# Mutating a nanobody against Cx9C motif-containing protein 4

## The starting design

The starting design was a 121-residue nanobody modelled against mitochondrial Cx9C motif-containing protein 4 from Agaricomycetes, or possibly one domain of it.

Target: MPSKPACQAEACDLQSCLNKHAYQPEKCDTVLRQLYECCDKFHTETSGSGESSACPQHSVVQRWLRNHPKGGA

Starting nanobody: QVQLVESGGGLVQAGDSLRLSCAASGLTLSDYIVGWFRQAPGREREFVASILWSIGLTYGTDSVKGRFAISRDNAKNTMYLQMNSLKPEDTAVYYCAAVRILAGRPSEVYWGQGTQVTVSS

Predicted structure:
């Protein structure tokens, strides 16, 4: 039985959201953020050496989170 | 240049099978969720089935479960929709679409031109 990739549940949620909204990604920022927060934690916990097919490379995740801060002011 | 090209549509009788293909060029599908949508005359475009390419995770809408199966051929950069036990209600233009999620810009969305599927009773 193959092991489940890290953050697969969050990737599932993103897929479901995108399908529901006919691939309008701006309607799915919350679930995308949840996936990227999971992926950031995964990359940090594996010190950048782990890979998950559900996660972008760490630099991509960090760039997105930097450009989409959760809080306003 | 990015292209998604559907093929395999046609006119069939109820109970028949068809296999649709969506061939991608100019992009690597491993960064994408790729899916099939359909639109019948006078109706809104609706989701049919999708695959998260990198891990092979598939979804299908309830109305097609058990009849349609989505699959991928990574070597050919091609997604398929096997449609069995077709019904007149499945009559629509079928579109493939891809949305990029694994390279930091999930706003990149591509749509194919569509292929007509007509199921006569």

All structures and binding outcomes described here were computed, not measured. Numbering is sequential along each chain rather than following an antibody scheme, and residues are the nanobody's unless assigned to the target.

CDR2 lay along the target helix bearing Gln8, Ala11, Gln15 and Asn19, and reached the target loop at Ser53. CDR1, framework Phe37 and part of CDR3 surrounded target Tyr23, while CDR3 also met target Leu14, Pro25, Tyr36 and Pro56. Each mutant was made from the running best and compared with it.

## Leu52Phe

Leu52, in CDR2, rested against target Ala11. Replacing it with phenylalanine was predicted to improve binding greatly, and the mutation was kept. The ring stayed on Ala11, while Ile33 gained target Leu14 and Leu18, and Ile55 gained target Ala54. The larger side chain probably filled the space beside the small alanine and seated its neighbours more closely.

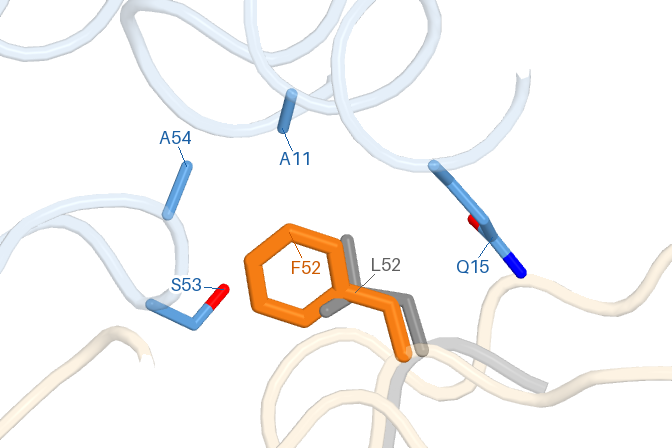
Leu52Phe beside target Ala11, Gln15, Ser53 and Ala54, with the old side chain gray, the new one orange and target residues blue. Here and below, any dashes link polar atoms that lie close in one sampled model; some don't hold up in repeat predictions, and the text doesn't count them.

## Ser50Asn

Ser50, in CDR2, hydrogen-bonded to target Gln15 and Asn19. With asparagine there, computed binding went down sharply. The amide kept both partners and added a bond to target Tyr23, so lost contacts did not explain the result; the site may simply have suited a smaller side chain.

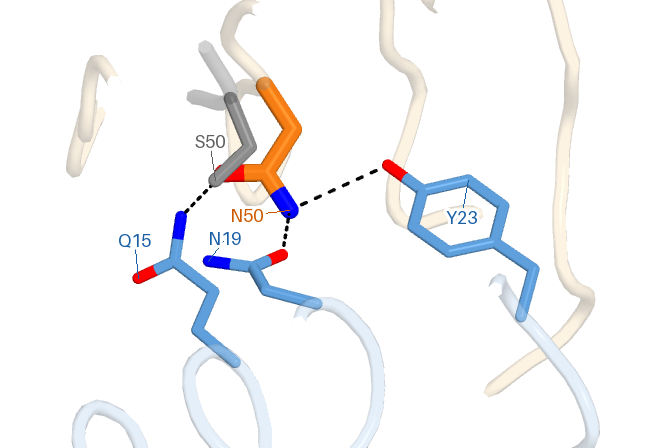
Ser50Asn with target Gln15, Asn19 and Tyr23.

## Ile55Thr

Ile55, in CDR2, lay against target Gln8, Ser53 and Ala54. The threonine mutant ranked far lower and could not be placed reliably on the target. Threonine retains the branching but is shorter and polar, suggesting that isoleucine's nonpolar bulk mattered.

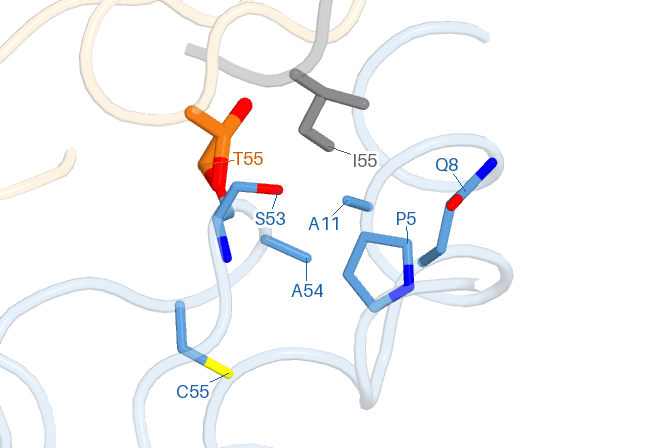
Ile55Thr with target Gln8, Ser53, Ala54 and nearby residues.

## Tyr59Lys

Tyr59, in CDR2, only grazed target Gln15 and Asn19 in the running best. Predicted binding was stronger with lysine, which was carried forward. Lys59 lay along target Cys12 and Gln15 and hydrogen-bonded to target Ser16. Its flexible chain and polar tip seemed to follow the helix better than the rigid ring had.

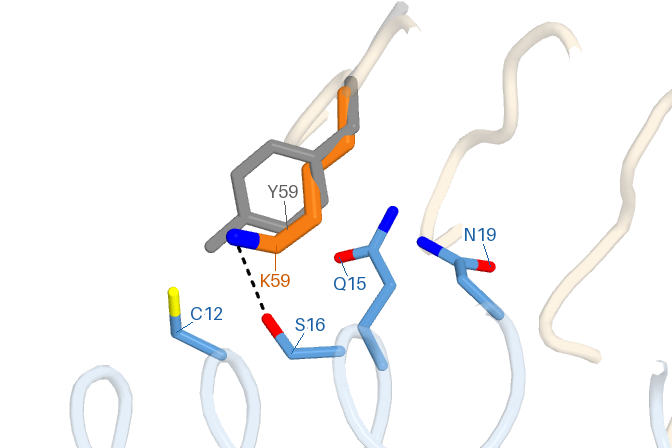
Tyr59Lys with target Cys12, Gln15, Ser16 and Asn19.

## Ser50Trp and Ser54Phe

Two CDR2 serines became aromatic: Ser50, bonded to target Gln15 and Asn19, and Ser54, bonded to the backbone of target Ser53. The pair was computed to be highly unfavorable, and no dependable pose emerged. Crowding or the loss of either hydroxyl could have been responsible.

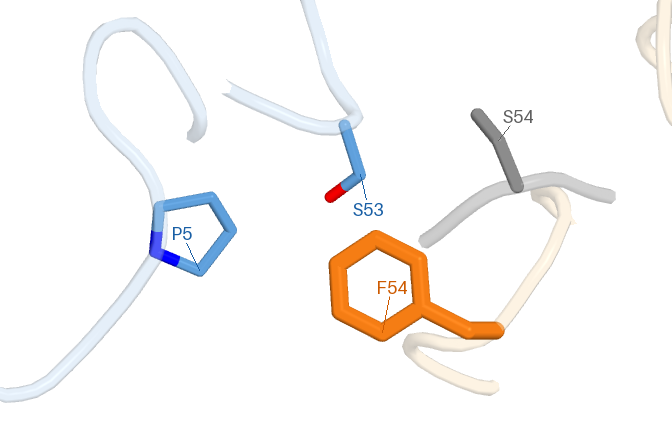
Ser54Phe near target Pro5 and Ser53, with the mutant laid onto the earlier design's pose.

## Ile55Asn

Ile55, which bridged target Gln8, Ser53 and Ala54, was next changed to asparagine. Predicted binding was much weaker. Asn55 held only Ser53, and Ile33 lost target Leu14 and Leu18. As with threonine, a polar side chain apparently could not replace the hydrophobic one.

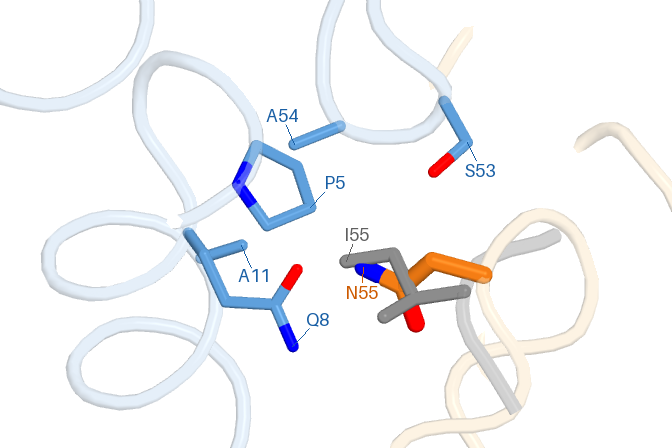
Ile55Asn with target Gln8, Ser53, Ala54 and nearby residues.

## Ile101Val and Ala103Ser

In CDR3, Ile101 touched target Leu14 and bonded through its backbone to target Tyr36, whereas Ala103 had no stable partner. The double mutant ranked higher and became the running best. Val101 preserved both interactions, Ser103 brushed target Tyr36 and Val60, and the Gly104 backbone gained a bond to Tyr36, although some packing elsewhere was lost. The loop may have settled better around the tyrosine, but neither mutation could be credited alone.

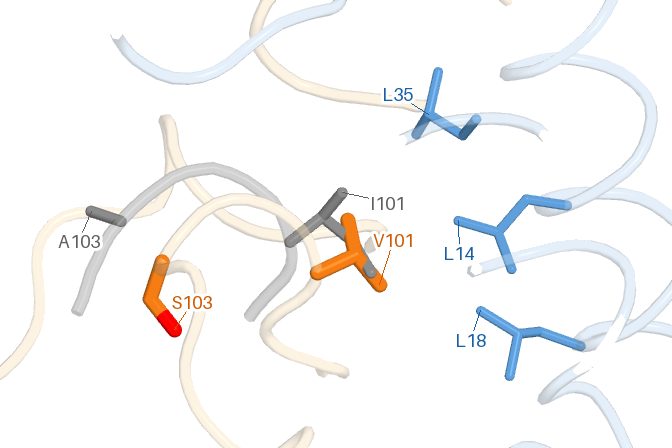
Ile101Val and Ala103Ser, with target Leu14, Leu18 and Leu35.

## Ala97Ser and Leu102Ile

Within CDR3, Ala97 sat against target Tyr23, and Leu102 against target Ala54 and Pro56. Mutating both was predicted to impair binding severely. Ser97 still met Tyr23, but Ile102 merely skimmed its surroundings, and Gly104 lost its bond to target Tyr36. Either the added polarity at 97 or the altered branching at 102 might have been costly.

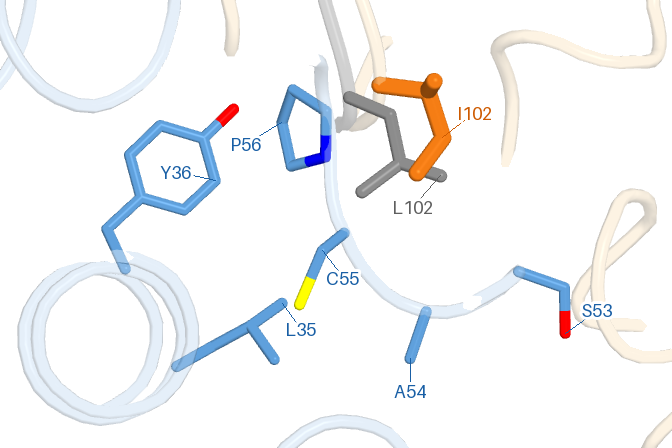
Leu102Ile with target Tyr36, Ala54, Pro56 and nearby residues.

## Val34Thr

Val34, in CDR1, made only slight contact with target Tyr23. Computed binding went down with threonine. Its backbone bonded to Tyr23, but Ile33 lost target Leu14, Val99 lost target Pro25, and the Ser50 backbone lost a bond to target Gln15. Polarity here may have unsettled the neighbouring residues.

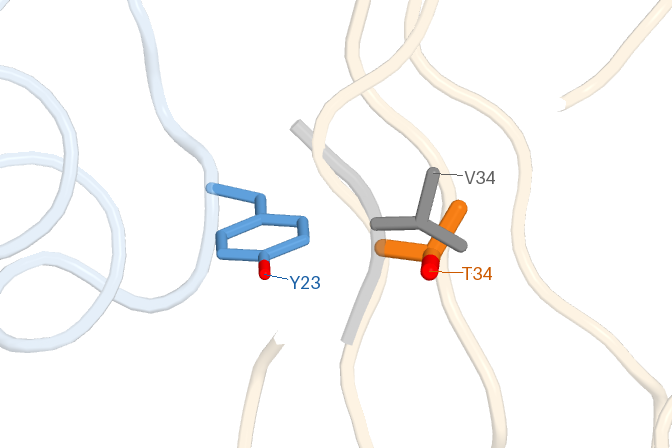
Val34Thr beside target Tyr23.

## Gly35Met and Phe52Gly

Gly35, in CDR1, bonded through its backbone to target Tyr23, and Phe52 covered target Ala11 and Gln15. This mutant ranked far below the running best. Met35 touched target Ala22 but lacked the bond, Phe37 lost Tyr23, and Gly52 scarcely reached Gln15. New contacts from Trp53 to target Leu14, Leu35 and Ala54 evidently did not compensate. Both crowding near Tyr23 and removal of the ring were plausible causes.

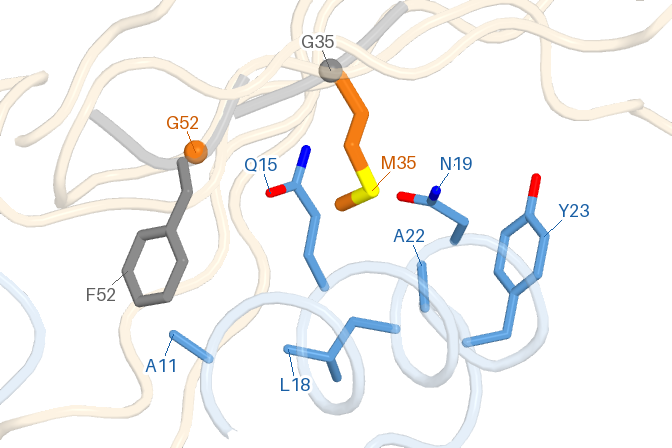
Gly35Met and Phe52Gly with target Ala11, Gln15, Ala22, Tyr23 and nearby residues.

## Leu102Ile and Gly104Pro

Leu102 contacted target Ala54 and Pro56, while the Gly104 backbone bonded to target Tyr36. With isoleucine and proline in their places, predicted binding was far weaker. Ile102 retained only Pro56, Pro104 met target Pro25 and Leu32, and Ser103 took over the Tyr36 bond, but Val101 lost target Leu14. Proline may have distorted the loop, although Leu102Ile, shared with an earlier low-ranking mutant, was also suspect.

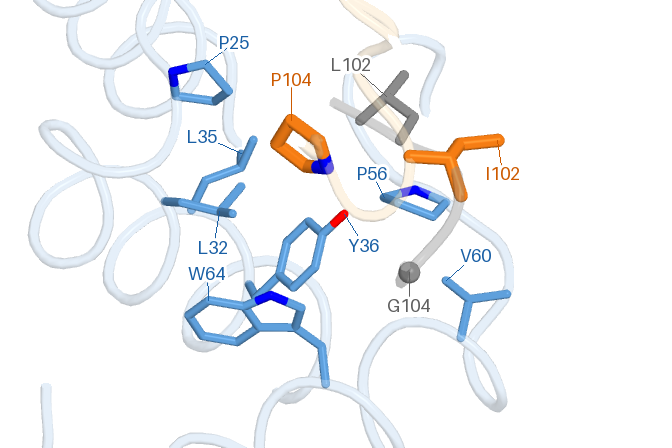
Leu102Ile and Gly104Pro with target Pro25, Leu32, Tyr36, Pro56 and nearby residues.

## Ser54Thr and Val109Phe

Ser54 bonded to the backbone of target Ser53, and Val109, in CDR3, leaned on target Pro25. Enlarging both was computed to be strongly unfavorable. Each kept its partner, while Ile33 gained target Leu18 and Pro106 gained target Trp64. The contacts offered no explanation for the drop.

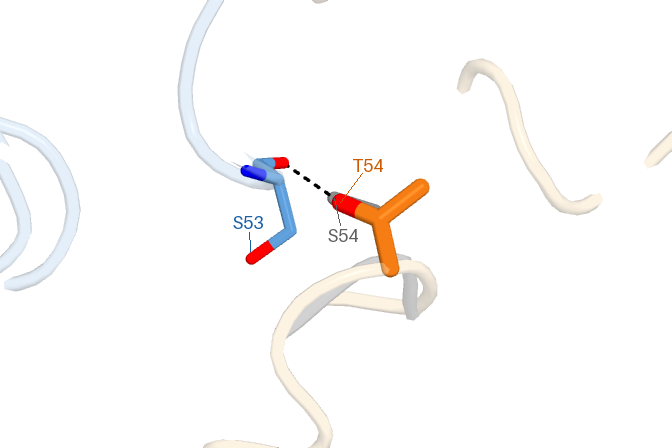
Ser54Thr beside target Ser53.

## Val34Met

Val34, at the fringe of target Tyr23, was changed to methionine. Predicted binding was essentially unchanged, and the running best stood. The Met34 backbone bonded to Tyr23, which Val109 now also touched. Threonine had formed the same bond, so methionine's better showing probably reflected its nonpolar side chain.

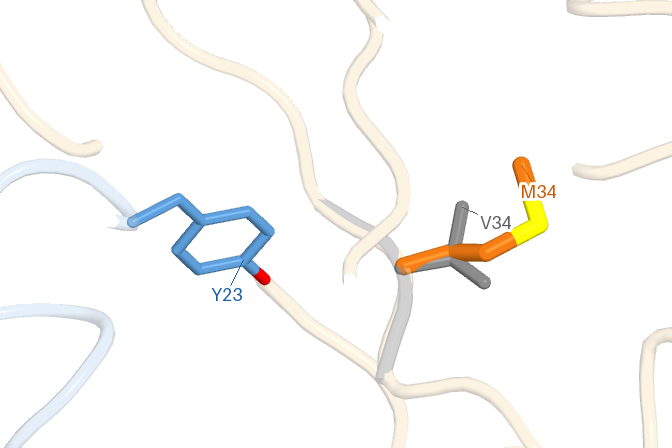
Val34Met beside target Tyr23.

## Ile33Pro and Ile55Thr

Ile33, in CDR1, contacted target Leu14 and Gln15, and Ile55 contacted target Ser53 and Ala54. Computed binding fell steeply when both were replaced. Pro33 met target Leu18 instead, and Thr55 only brushed target Gln8. Despite gains elsewhere, Ser50 lost its bonding to Gln15 and Ser54 its bond to Ser53. Ile55Thr had already ranked far lower alone, leaving proline's share unknown.

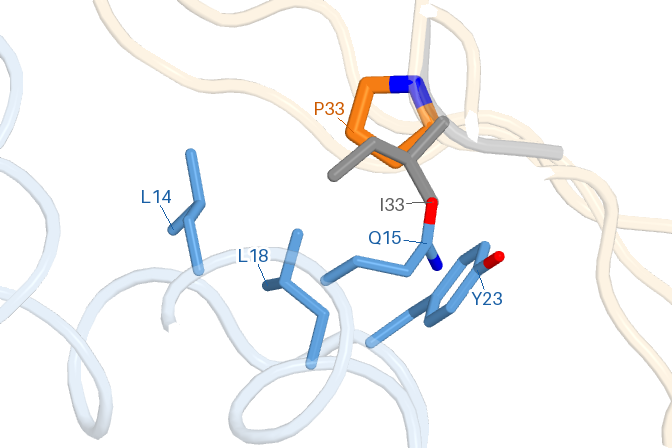
Ile33Pro with target Leu14, Gln15, Leu18 and Tyr23.

## Leu102Phe and Gly104Met

Leu102, against target Ala54 and Pro56, and Gly104, bonded to target Tyr36, both received larger side chains. The mutant ranked about level and was not retained. Phe102 added target Cys55, Met104 reached target Val60 and Arg63, and the Tyr36 bond passed to Ser103. There seemed to be room for bulk here, but no net benefit.

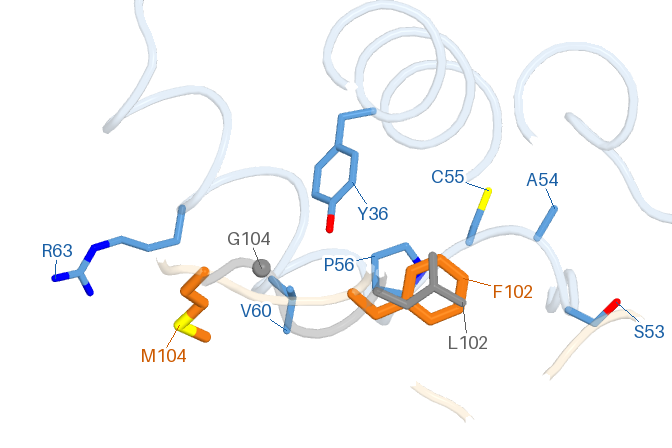
Leu102Phe and Gly104Met with target Tyr36, Cys55, Pro56, Val60, Arg63 and nearby residues.

## Val34Met and Gly104Ala

This mutant replaced Val34, lightly touching target Tyr23, and Gly104, bonded to target Tyr36. The combination was predicted to improve binding and was kept. The Met34 backbone bonded to Tyr23, Ala104 touched target Arg63, the Ser103 backbone bonded to Tyr36, and Val109 exchanged target Pro25 for Tyr23. Since Val34Met alone had been neutral, the gain probably came from Gly104Ala, by itself or together with methionine. Alanine may have steadied the loop while adding little bulk.

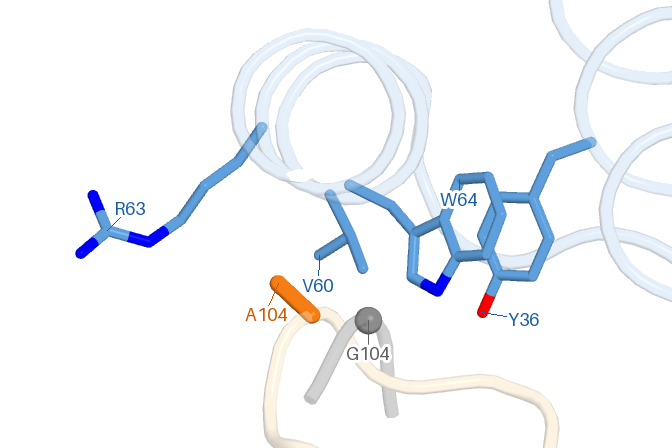
Gly104Ala with target Tyr36, Val60, Arg63 and Trp64.

## The resulting design and the target's preferences

The best design overall carried Val34Met, Leu52Phe, Tyr59Lys, Ile101Val, Ala103Ser and Gly104Ala. It ranked far above the start, with a confidently modelled interface.

Final nanobody: QVQLVESGGGLVQAGDSLRLSCAASGLTLSDYIMGWFRQAPGREREFVASIFWSIGLTKGTDSVKGRFAISRDNAKNTMYLQMNSLKPEDTAVYYCAAVRVLSARPSEVYWGQGTQVTVSS

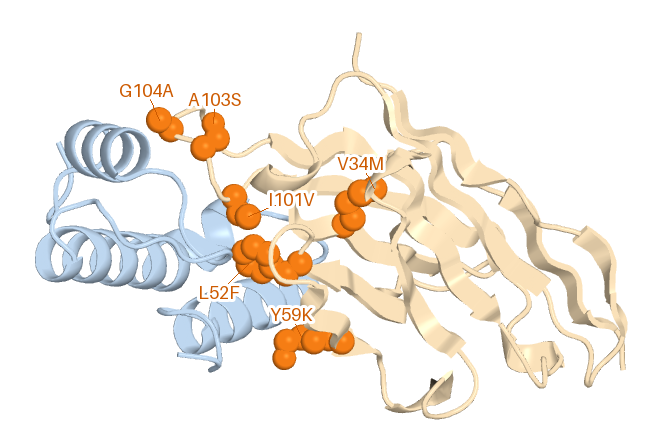
The whole final complex, with the target pale blue, the nanobody pale orange and side chains differing from the start as orange spheres.

Along the target helix from Gln8 to Asn19, the predictions favored an aromatic ring at nanobody position 52, a small hydrogen-bonding serine at 50 and a flexible lysine at 59. Hydrophobic Ile55, with Ser54 beside it, held the target loop at Ser53 and Ala54. Target Tyr23 was met by the backbones of Met34 and Gly35 and by nonpolar Phe37, Ala97, Val99 and Val109. In CDR3, the favored combination set Val101 against target Leu14, Leu102 against target Pro56 and a small Ala104 against target Arg63, with backbone bonds to target Tyr36.

The predictions most clearly disfavored polar replacements at 55, enlargement at 50 and, less strongly, threonine at 34. Isoleucine at 102, proline at 33 or 104, glycine at 52 and larger residues at 35, 54 or 109 warranted caution, though they were tested only in pairs. Additional contacts alone did not ensure stronger predicted binding.